Mutations in an antibody Fv designed against a Methanobrevibacter HEPN domain-containing protein

The target was a HEPN domain-containing protein from Methanobrevibacter.

Target sequence: MEDIEEYEMGLPNGVGEAMLAHAIEKFDVKLEHSEFGPKLVGSYDELAKAKQFLADAIAERLKELEG

Starting Fv, numbered sequentially along each chain: VH: EVQLVESGGGLVQPGGSLRLSCAASGFIFSHAFMNWVRQAPGKGLEWVGEIINKDDDTTTHYAESVKGRFTISRDDSKNSLYLQMNSLKTEDTAVYYCARIRRRRTDGVPFYTRQDPWGQGTTVTVSS VL: DIVMTQTPLSLSVTPGQPASISCKSSQSFDDLDGPNSLNWVLQKPGQSPQRLIYEVFKRASGVPDRFSGSGSGTDFTLKISRVEAEDVGVYYCMQSAEGITFGQGTKLEIK

Structure prediction before any mutation:
């Protein structure tokens, strides 16, 4: 089998459950639980999309809090 | 299987030059942060330098001890990493490893692979 | 440049007993841009180095849970809860935040 390595990333600060659920629904990434906390796993390209989506969602949340 | 294989080591006189190669397989080489690390006989590990692709840019950084004498390059079409060593000194005598080492980036949460492989090493001896 | 200082430089441990290795950096890696980039690498006799711990406390794939990392700021620790014969080798801390720098190494032996 020709392996394409999976990548993993930790969750950025400020990610809520709803944001995370939307990222998993939109992109081909999986949530894995580990003794070191949750992480997203997927191809490089799909993780990059999920990372940007979460970054944008976090920024939107922060603007709302500033009011 | 993820694999790194170094070659090109040998005996060279002080002031000479040598070019090392590292053949990579089993992963997407163009995404990898690639490094050279050396180990002098009986000594610890010493980082030599890195080469990083980011979008269309290639960036290299070197340890102070080798700046101006060593040049790291890569050929992503051949899955190959290179180290050109010029003006060699006796203190450059070491086993040279290529390694995929994840380095922190300033653009947020890093991506990791399950493994950070190292090659078996190739020996460079600089001696009169 | 960041200097990484390990203590001790050599350990001789009875099988089944714990071991602890300290690593101190000349400057902190704490900042707002990402996680702490303190790593541990093991070089077993006659072998190439291999990743053991990344981001201070996260075990690399295949690393037994008797290995643990901890620390913050400039002070970091690698612990082995019960040393086994296969654990012999040289342990290096490695920062990967500002370039890459290794500590001097700690040789672990079984007595």
């Amino acid at each position: 089998m020709e392996d394409i390595e999976e990548y993993e990333m930790g969750l950025p600060n400020g990610v809520g459950e709803a944001m995370l659920a939307h990222a998993i629904e939109k992109f081909d990434v999986k949530l894995e639980h580990s003794e070191f906390g949750p992480k997203l796993v997927g191809s490089y390209d799909e993780l990059a999309k999920a990372k940007q989506f979460l970054a944008d969602a976090i920024a939107e949340r922060l603007k709302e809090l500033e009011g | 299987e993820v694999q790194l294989v170094e070659s090109g080591g040998g005996l060279v006189q002080p002031g000479g030059s040598l070019r090392l190669s590292c053949a990579a397989s089993g992963f997407i080489f163009s995404h990898a942060f690639m490094n050279w690390v050396r180990q002098a006989p009986g000594k610890g590990l010493e980082w030599v330098g890195e080469i990083i692709n980011k979008d269309d840019d290639t960036t290299t950084h070197y340890a102070e001890s080798v700046k101006g004498r060593f040049t790291i390059s890569r050929d992503d079409s051949k899955n190959s990493l290179y180290l050109q060593m010029n003006s060699l000194k006796t203190e450059d005598t070491a086993v040279y490893y290529c390694a995929r080492i994840r380095r922190r980036r300033t653009d947020g949460v890093p991506f990791y692979t399950r493994q950070d492989p190292w090659g078996q090493g190739t020996t460079v001896t600089v001696s009169s | 440049d960041i200097v990484m200082t390990q203590t001790p430089l050599s350990l001789s441990v009875t099988p089944g007993q714990p071991a602890s290795i300290s690593c101190k950096s000349s400057q902190s890696f704490d900042d707002l841009d990402g996680p702490n980039s303190l790593n541990w690498v093991l070089q077993k006799p006659g072998q190439s180095p291999q990743r053991l711990i990344y981001e201070v406390f996260k075990r690399a794939s295949g690393v037994p849970d008797r290995f643990s990392g901890s620390g913050s700021g400039t002070d970091f620790t690698l612990k082995i809860s019960r040393v086994e014969a296969e654990d012999v080798g040289v342990y290096y801390c490695m920062q990967s935040a500002e370039g890459i720098t290794f500590g001097q190494g700690t040789k672990l032996e079984i007595k």

All structures and outcomes described here were computed predictions, and none was measured in a laboratory.

Round 1 tested heavy G26->K in CDR-H1, where the glycine only grazed target D3 and E5. Predicted binding was better than that of the starting design, and the mutant became the baseline. The lysine made no lasting contact with the target, so contacts did not explain the gain, although a positive charge near these acidic residues may have supplied some longer-range attraction.

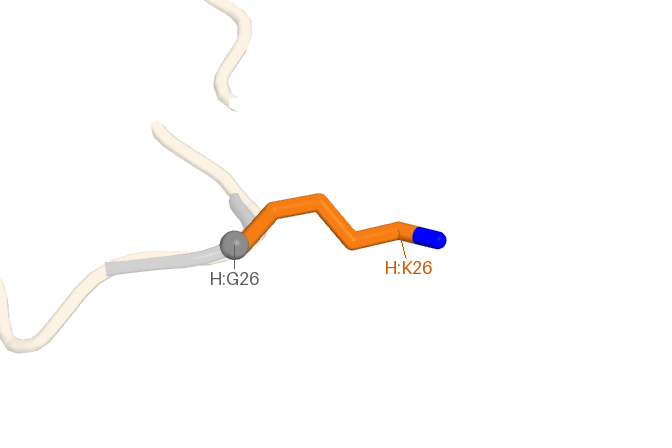
Heavy G26->K, with the old residue in gray and the new one in orange; target residues, blue in close-ups, are too distant to appear here. Each close-up shows one of several predicted models, with close polar atoms joined by dashes; the description keeps to bonds found in a majority of the models.

Round 2 introduced heavy F111->L in CDR-H3. The phenylalanine lay against target strand residues Y7 and M9 and helix residues Y44, L47, A48 and K51. With the mutation present, the Fv's modelled hold tightened, and the leucine was carried forward. It kept all of these contacts except Y7, suggesting that a smaller, more flexible side chain fitted this largely hydrophobic pocket more comfortably.

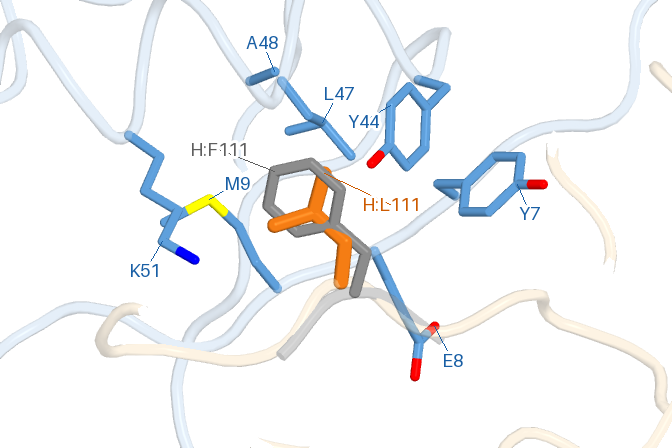
Heavy F111->L among target Y7, M9, Y44, L47, A48 and K51.

In round 3 the mutation was heavy V109->L in CDR-H3. The valine rested on target M9, G10 and P12 and formed a backbone hydrogen bond to K51. The change appeared to hurt predicted binding and was dropped. Leucine retained those interactions and added packing with target L11 and K51, while heavy R114 gained packing with target E8. The wider contact brought no benefit, perhaps because the longer side chain fitted the target loop less well.

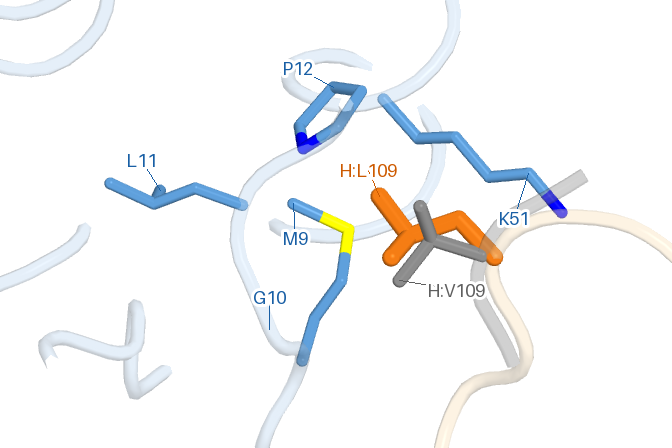
Heavy V109->L beside target M9, G10, L11, P12 and K51.

Round 4 examined heavy T113->H in CDR-H3, where the threonine touched target E5 and Y7. The complex was predicted to be far less stable, so the baseline stood. Histidine packed against Y7 and hydrogen-bonded to it but no longer touched E5. The ring was probably too bulky for this position.

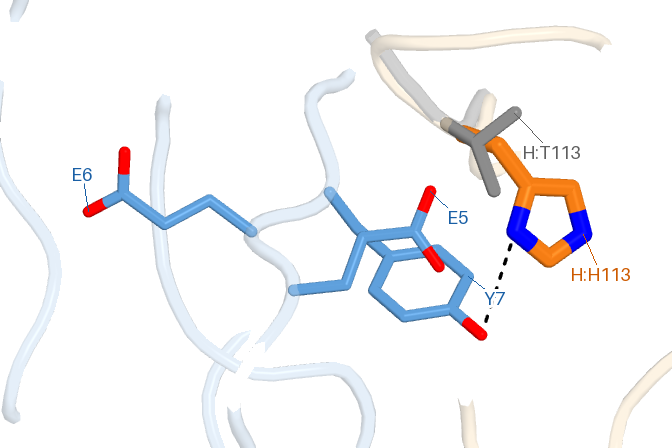
Heavy T113->H with target E5, E6 and Y7.

Round 5 applied heavy L111->E to the leucine seated among target M9, Y44, L47, A48 and K51. With glutamate in place, computed binding fell, and leucine was retained. The pocket contacts gave way to a main-chain hydrogen bond with target E8, and the Fv shifted. Heavy V109 lost target M9, P12 and K51, while heavy R102 gained a salt bridge to target E8 and heavy P110 settled against target Y7 and Y44. The cost of burying a charge in a hydrophobic pocket likely drove the rearrangement.

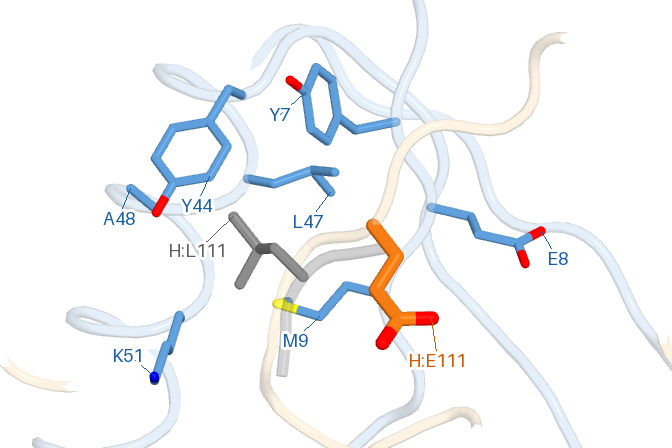
Heavy L111->E with target E8, M9, Y44, L47, A48 and K51.

Round 6 tested heavy L111->W, replacing the same leucine between target M9 and the helix. Predicted binding was worse than that of the baseline, and the mutation was discarded. Tryptophan kept the pocket contacts and reached target Y7, and heavy R102 paired with target E8, but heavy V109 lost its backbone hydrogen bond to target K51. The large ring may have displaced the neighboring part of CDR-H3.

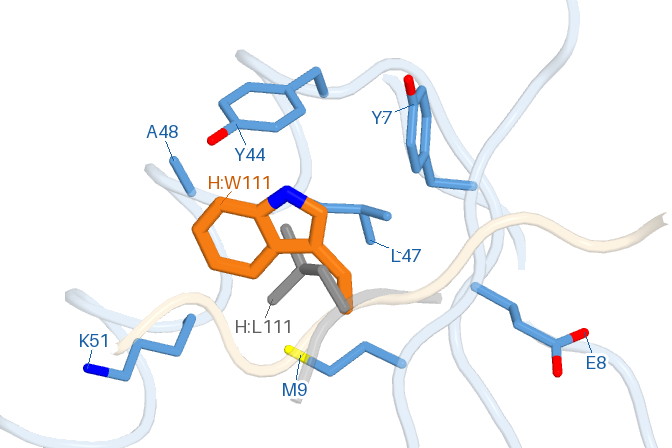
Heavy L111->W among target Y7, M9, Y44, L47, A48 and K51.

Round 7 introduced heavy P110->L at a CDR-H3 proline in only marginal contact with target E8 and M9. The modelled hold loosened, and the proline stayed. Leucine found no consistent partner, and heavy V109 stopped packing against target M9. The rigid proline probably served to position its neighbors.

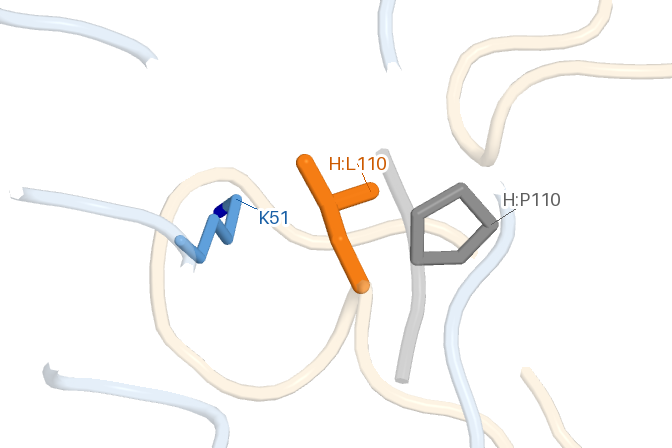
Heavy P110->L near target K51.

In round 8, heavy T113->S replaced the threonine lying against target E5 and Y7. The mutation appeared to help predicted binding greatly and joined the baseline. Serine hydrogen-bonded to E5 while still touching Y7. New hydrogen bonds also linked heavy T106 to target K51 and the heavy R114 backbone to that of target E6, although heavy H31 left target Y44 and light K58 left target F36. Removing the methyl group plausibly let the hydroxyl turn toward E5 and the loop sit closer.

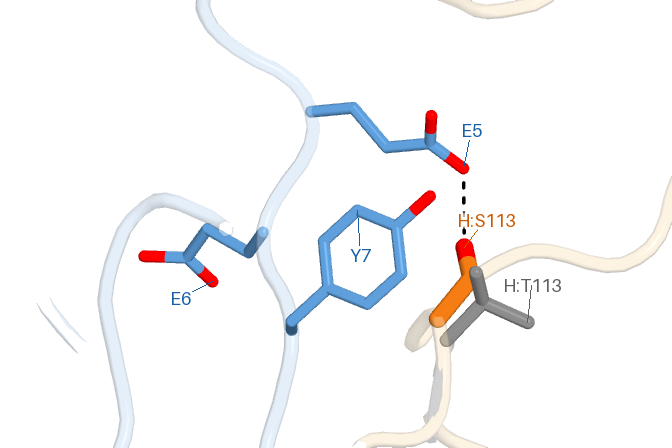
Heavy T113->S with target E5, E6 and Y7.

Round 9 examined heavy R114->G in CDR-H3. Besides its main-chain bond to target E6, the arginine formed salt bridges with target E6, E8 and E32, packed against E6, Y7, E8 and V41, and lay near the like-charged K39. The predicted complex was far less stable, and the mutation was rejected. Glycine held no persistent contact, and the Fv adopted a different pose. The arginine's pairing with the glutamates had likely anchored the loop, outweighing any repulsion from K39.

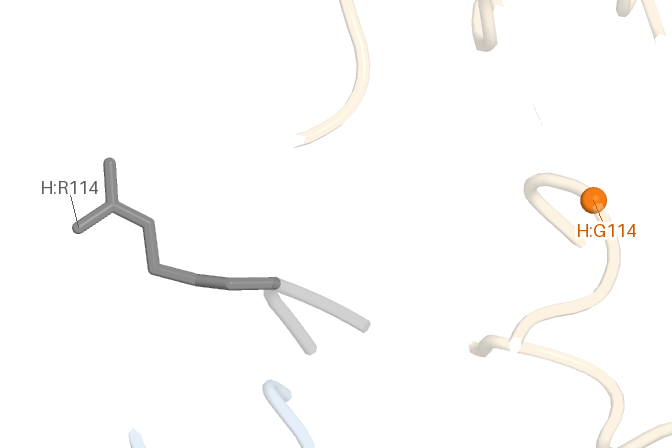
Heavy R114->G, with the previous Fv superimposed on the new pose and no target residue near enough to be drawn.

Round 10 applied heavy V109->T to the valine covering target M9, G10 and P12. With threonine in place, computed binding fell sharply, and valine was kept. The backbone hydrogen bond to target K51 survived, but the packing disappeared, as did the bonds from heavy T106 and D107 to K51. Because threonine resembles valine in shape, its polarity was the likely cause.

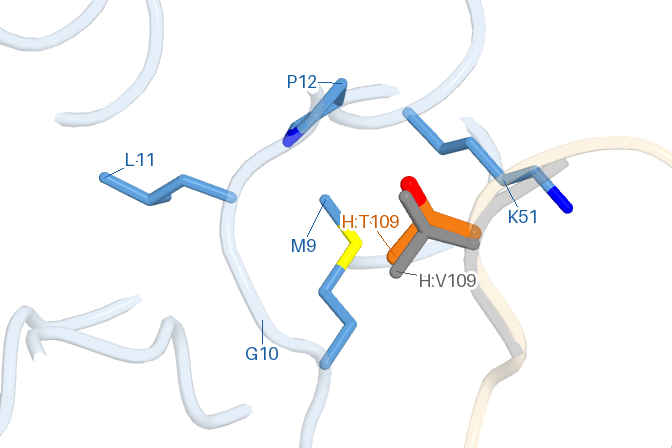
Heavy V109->T beside target M9, G10, L11, P12 and K51.

Round 11 tested heavy D107->N in CDR-H3, where the aspartate made a backbone hydrogen bond to target K51. Predicted binding was worse than that of the baseline, which remained unchanged. Asparagine only brushed K51, and heavy T106 also lost its bond to that lysine. The negative charge may have helped hold this stretch of loop near K51.

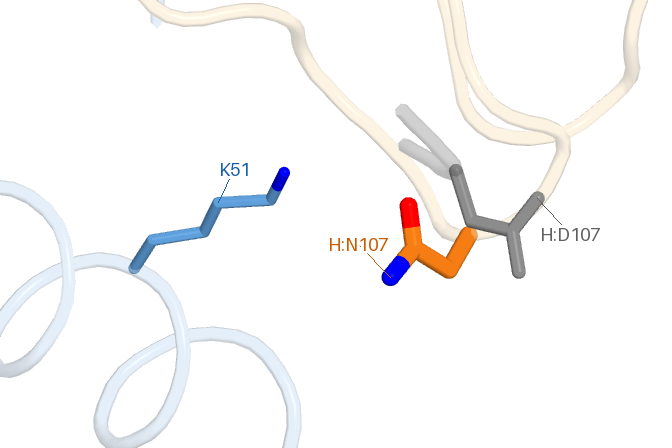
Heavy D107->N near target K51.

Round 12 introduced heavy Q115->R at a CDR-H3 glutamine that scarcely reached target E5. The Fv's hold was predicted to loosen, and the mutation was set aside. Arginine remained in equally faint contact with E5 and formed no salt bridge, while the bond between heavy T106 and target K51 was lost. The local contacts offered no clear explanation.

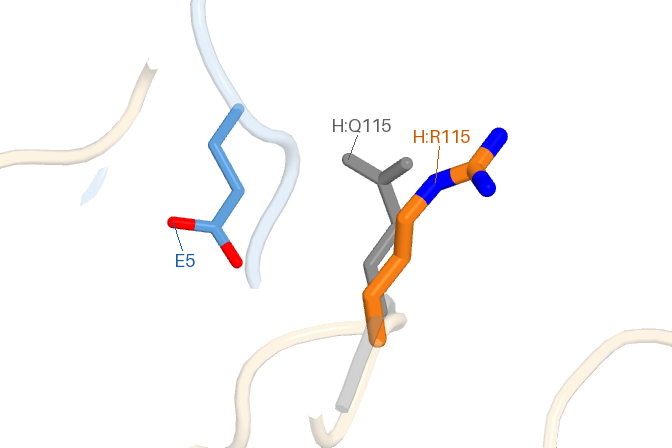
Heavy Q115->R near target E5.

In round 13, heavy V109->E replaced the valine resting on target M9, G10 and P12. It appeared to hurt predicted binding severely and was not adopted. Glutamate kept M9, G10 and the backbone bond to target K51 but lost P12. A carboxylate was probably costly to strip of water against this nonpolar patch.

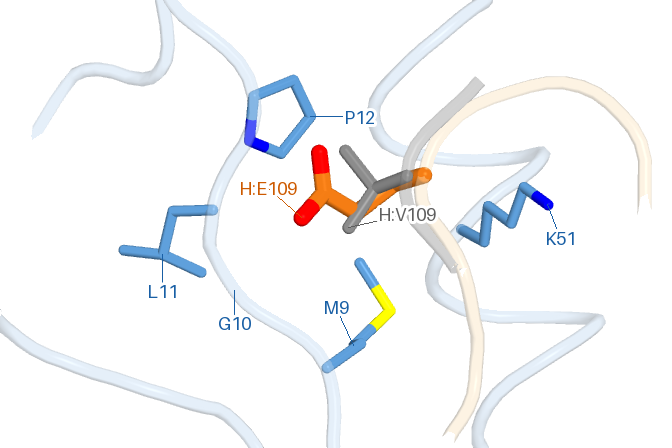
Heavy V109->E beside target M9, G10, L11, P12 and K51.

Round 14 examined heavy S113->V, at the serine that hydrogen-bonded to target E5 and touched Y7. The modelled complex was far less stable, so serine remained. Valine packed against both residues without the hydrogen bond, and heavy T106 lost its bond to target K51. These contacts resembled those of the original threonine, suggesting that the site favored an unbranched side chain with a hydroxyl.

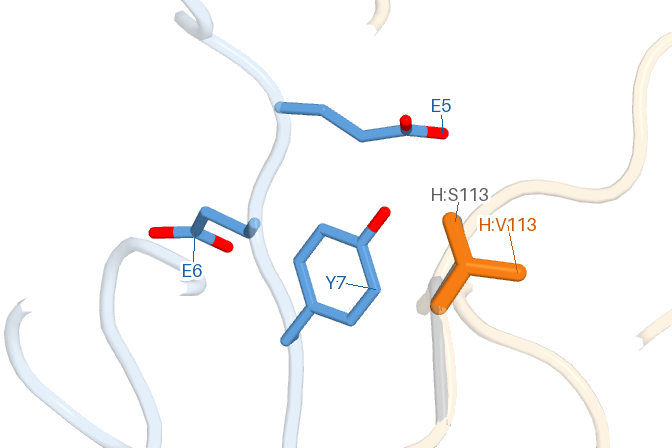
Heavy S113->V with target E5, E6 and Y7.

Round 15 applied heavy L111->I to the leucine, which in this baseline contacted target M9, Y44, L47 and A48. With isoleucine in place, computed binding fell, and the mutation was dropped. The same contacts persisted and target Y7 was added, so no lost interaction explained the decline. Branching closer to the backbone may have suited the pocket less well.

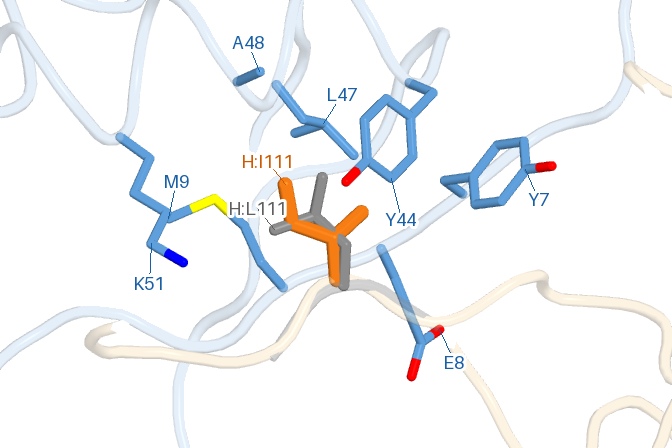
Heavy L111->I among target Y7, M9, Y44, L47 and A48.

Round 16 tested heavy S113->I, again at the serine engaging target E5 and Y7. Predicted binding was far worse than that of the baseline, which was kept. The Fv could not be placed reliably on the target, so no new contacts could be assigned. Crowding was a plausible cause, consistent with the other larger residues tried here.

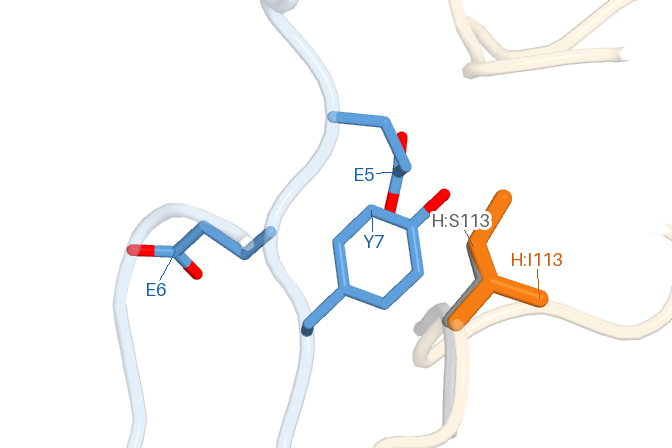
Heavy S113->I with target E5, E6 and Y7.

Round 17 introduced heavy Y112->W in CDR-H3, where the tyrosine's backbone hydrogen-bonded to that of target E8. The modelled hold loosened, and tyrosine was retained. Tryptophan preserved the main-chain bond, but heavy T106 no longer bonded to target K51. The larger ring may have altered the loop's shape, although its own contacts showed no cause.

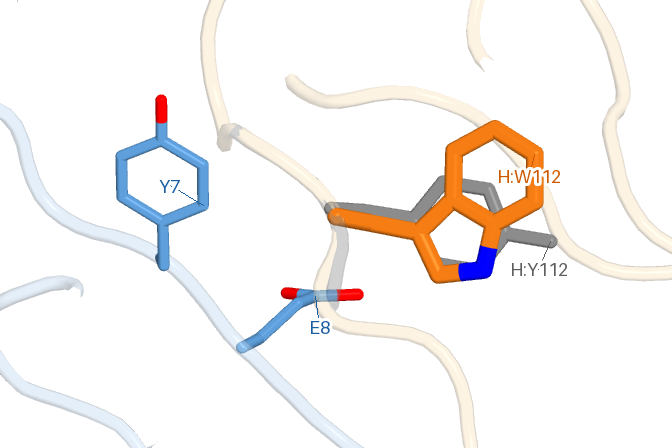
Heavy Y112->W beside target Y7 and E8.

In round 18 the mutation was heavy R100->K in CDR-H3, where the arginine formed a salt bridge with target E5. It appeared to hurt predicted binding and was discarded. Lysine kept the bridge and hydrogen-bonded to target Y7. Heavy F27, heavy H31 and light K58 gained packing with target E5, Y44 and F36, respectively, while heavy T106 lost its bond to target K51. That loss, or the different geometry of lysine's charged group, may have outweighed the gains.

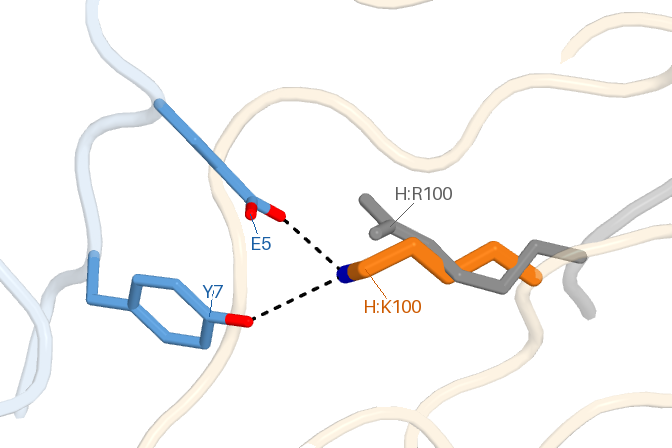
Heavy R100->K beside target E5 and Y7.

The best design overall was the baseline established in round 8, carrying heavy G26->K + F111->L + T113->S. It was predicted to bind far better than the starting Fv, and its interface was modelled with confidence.

Final Fv: VH: EVQLVESGGGLVQPGGSLRLSCAASKFIFSHAFMNWVRQAPGKGLEWVGEIINKDDDTTTHYAESVKGRFTISRDDSKNSLYLQMNSLKTEDTAVYYCARIRRRRTDGVPLYSRQDPWGQGTTVTVSS VL: DIVMTQTPLSLSVTPGQPASISCKSSQSFDDLDGPNSLNWVLQKPGQSPQRLIYEVFKRASGVPDRFSGSGSGTDFTLKISRVEAEDVGVYYCMQSAEGITFGQGTKLEIK

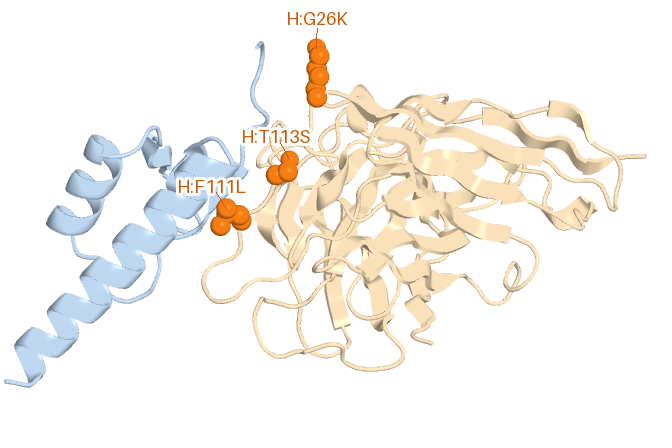
The whole final complex, with the target in pale blue, the Fv in pale orange and the side chains that differ from the start as orange spheres.

Taken together, the predictions favored an interface carried by heavy CDR-H3, with closely fitting side chains at its center. Heavy 109 did best as a compact, nonpolar valine on target M9, G10 and P12, and heavy 111 as a leucine among target M9, Y44, L47 and A48. Heavy 113 favored a small serine able to bond to target E5, and heavy 114 an arginine facing target E6, E8 and E32. Heavy R100, D107, P110, Y112 and Q115 were each preferred to the single alternative tried, and lysine was preferred to glycine at heavy 26 despite lacking a stable contact. Light Y54, F57 and R59 met target E8, F36 and E35, respectively, but were not varied.

The predictions disfavored polar or acidic residues at the hydrophobic sites, a longer side chain at heavy 109, aromatic or beta-branched residues at heavy 111, larger residues than serine at heavy 113, and removal of the heavy R114 side chain. Many weaker variants also lost hydrogen bonds to target K51, which suggested that these were worth preserving, whereas added contacts alone did not reliably improve predicted binding.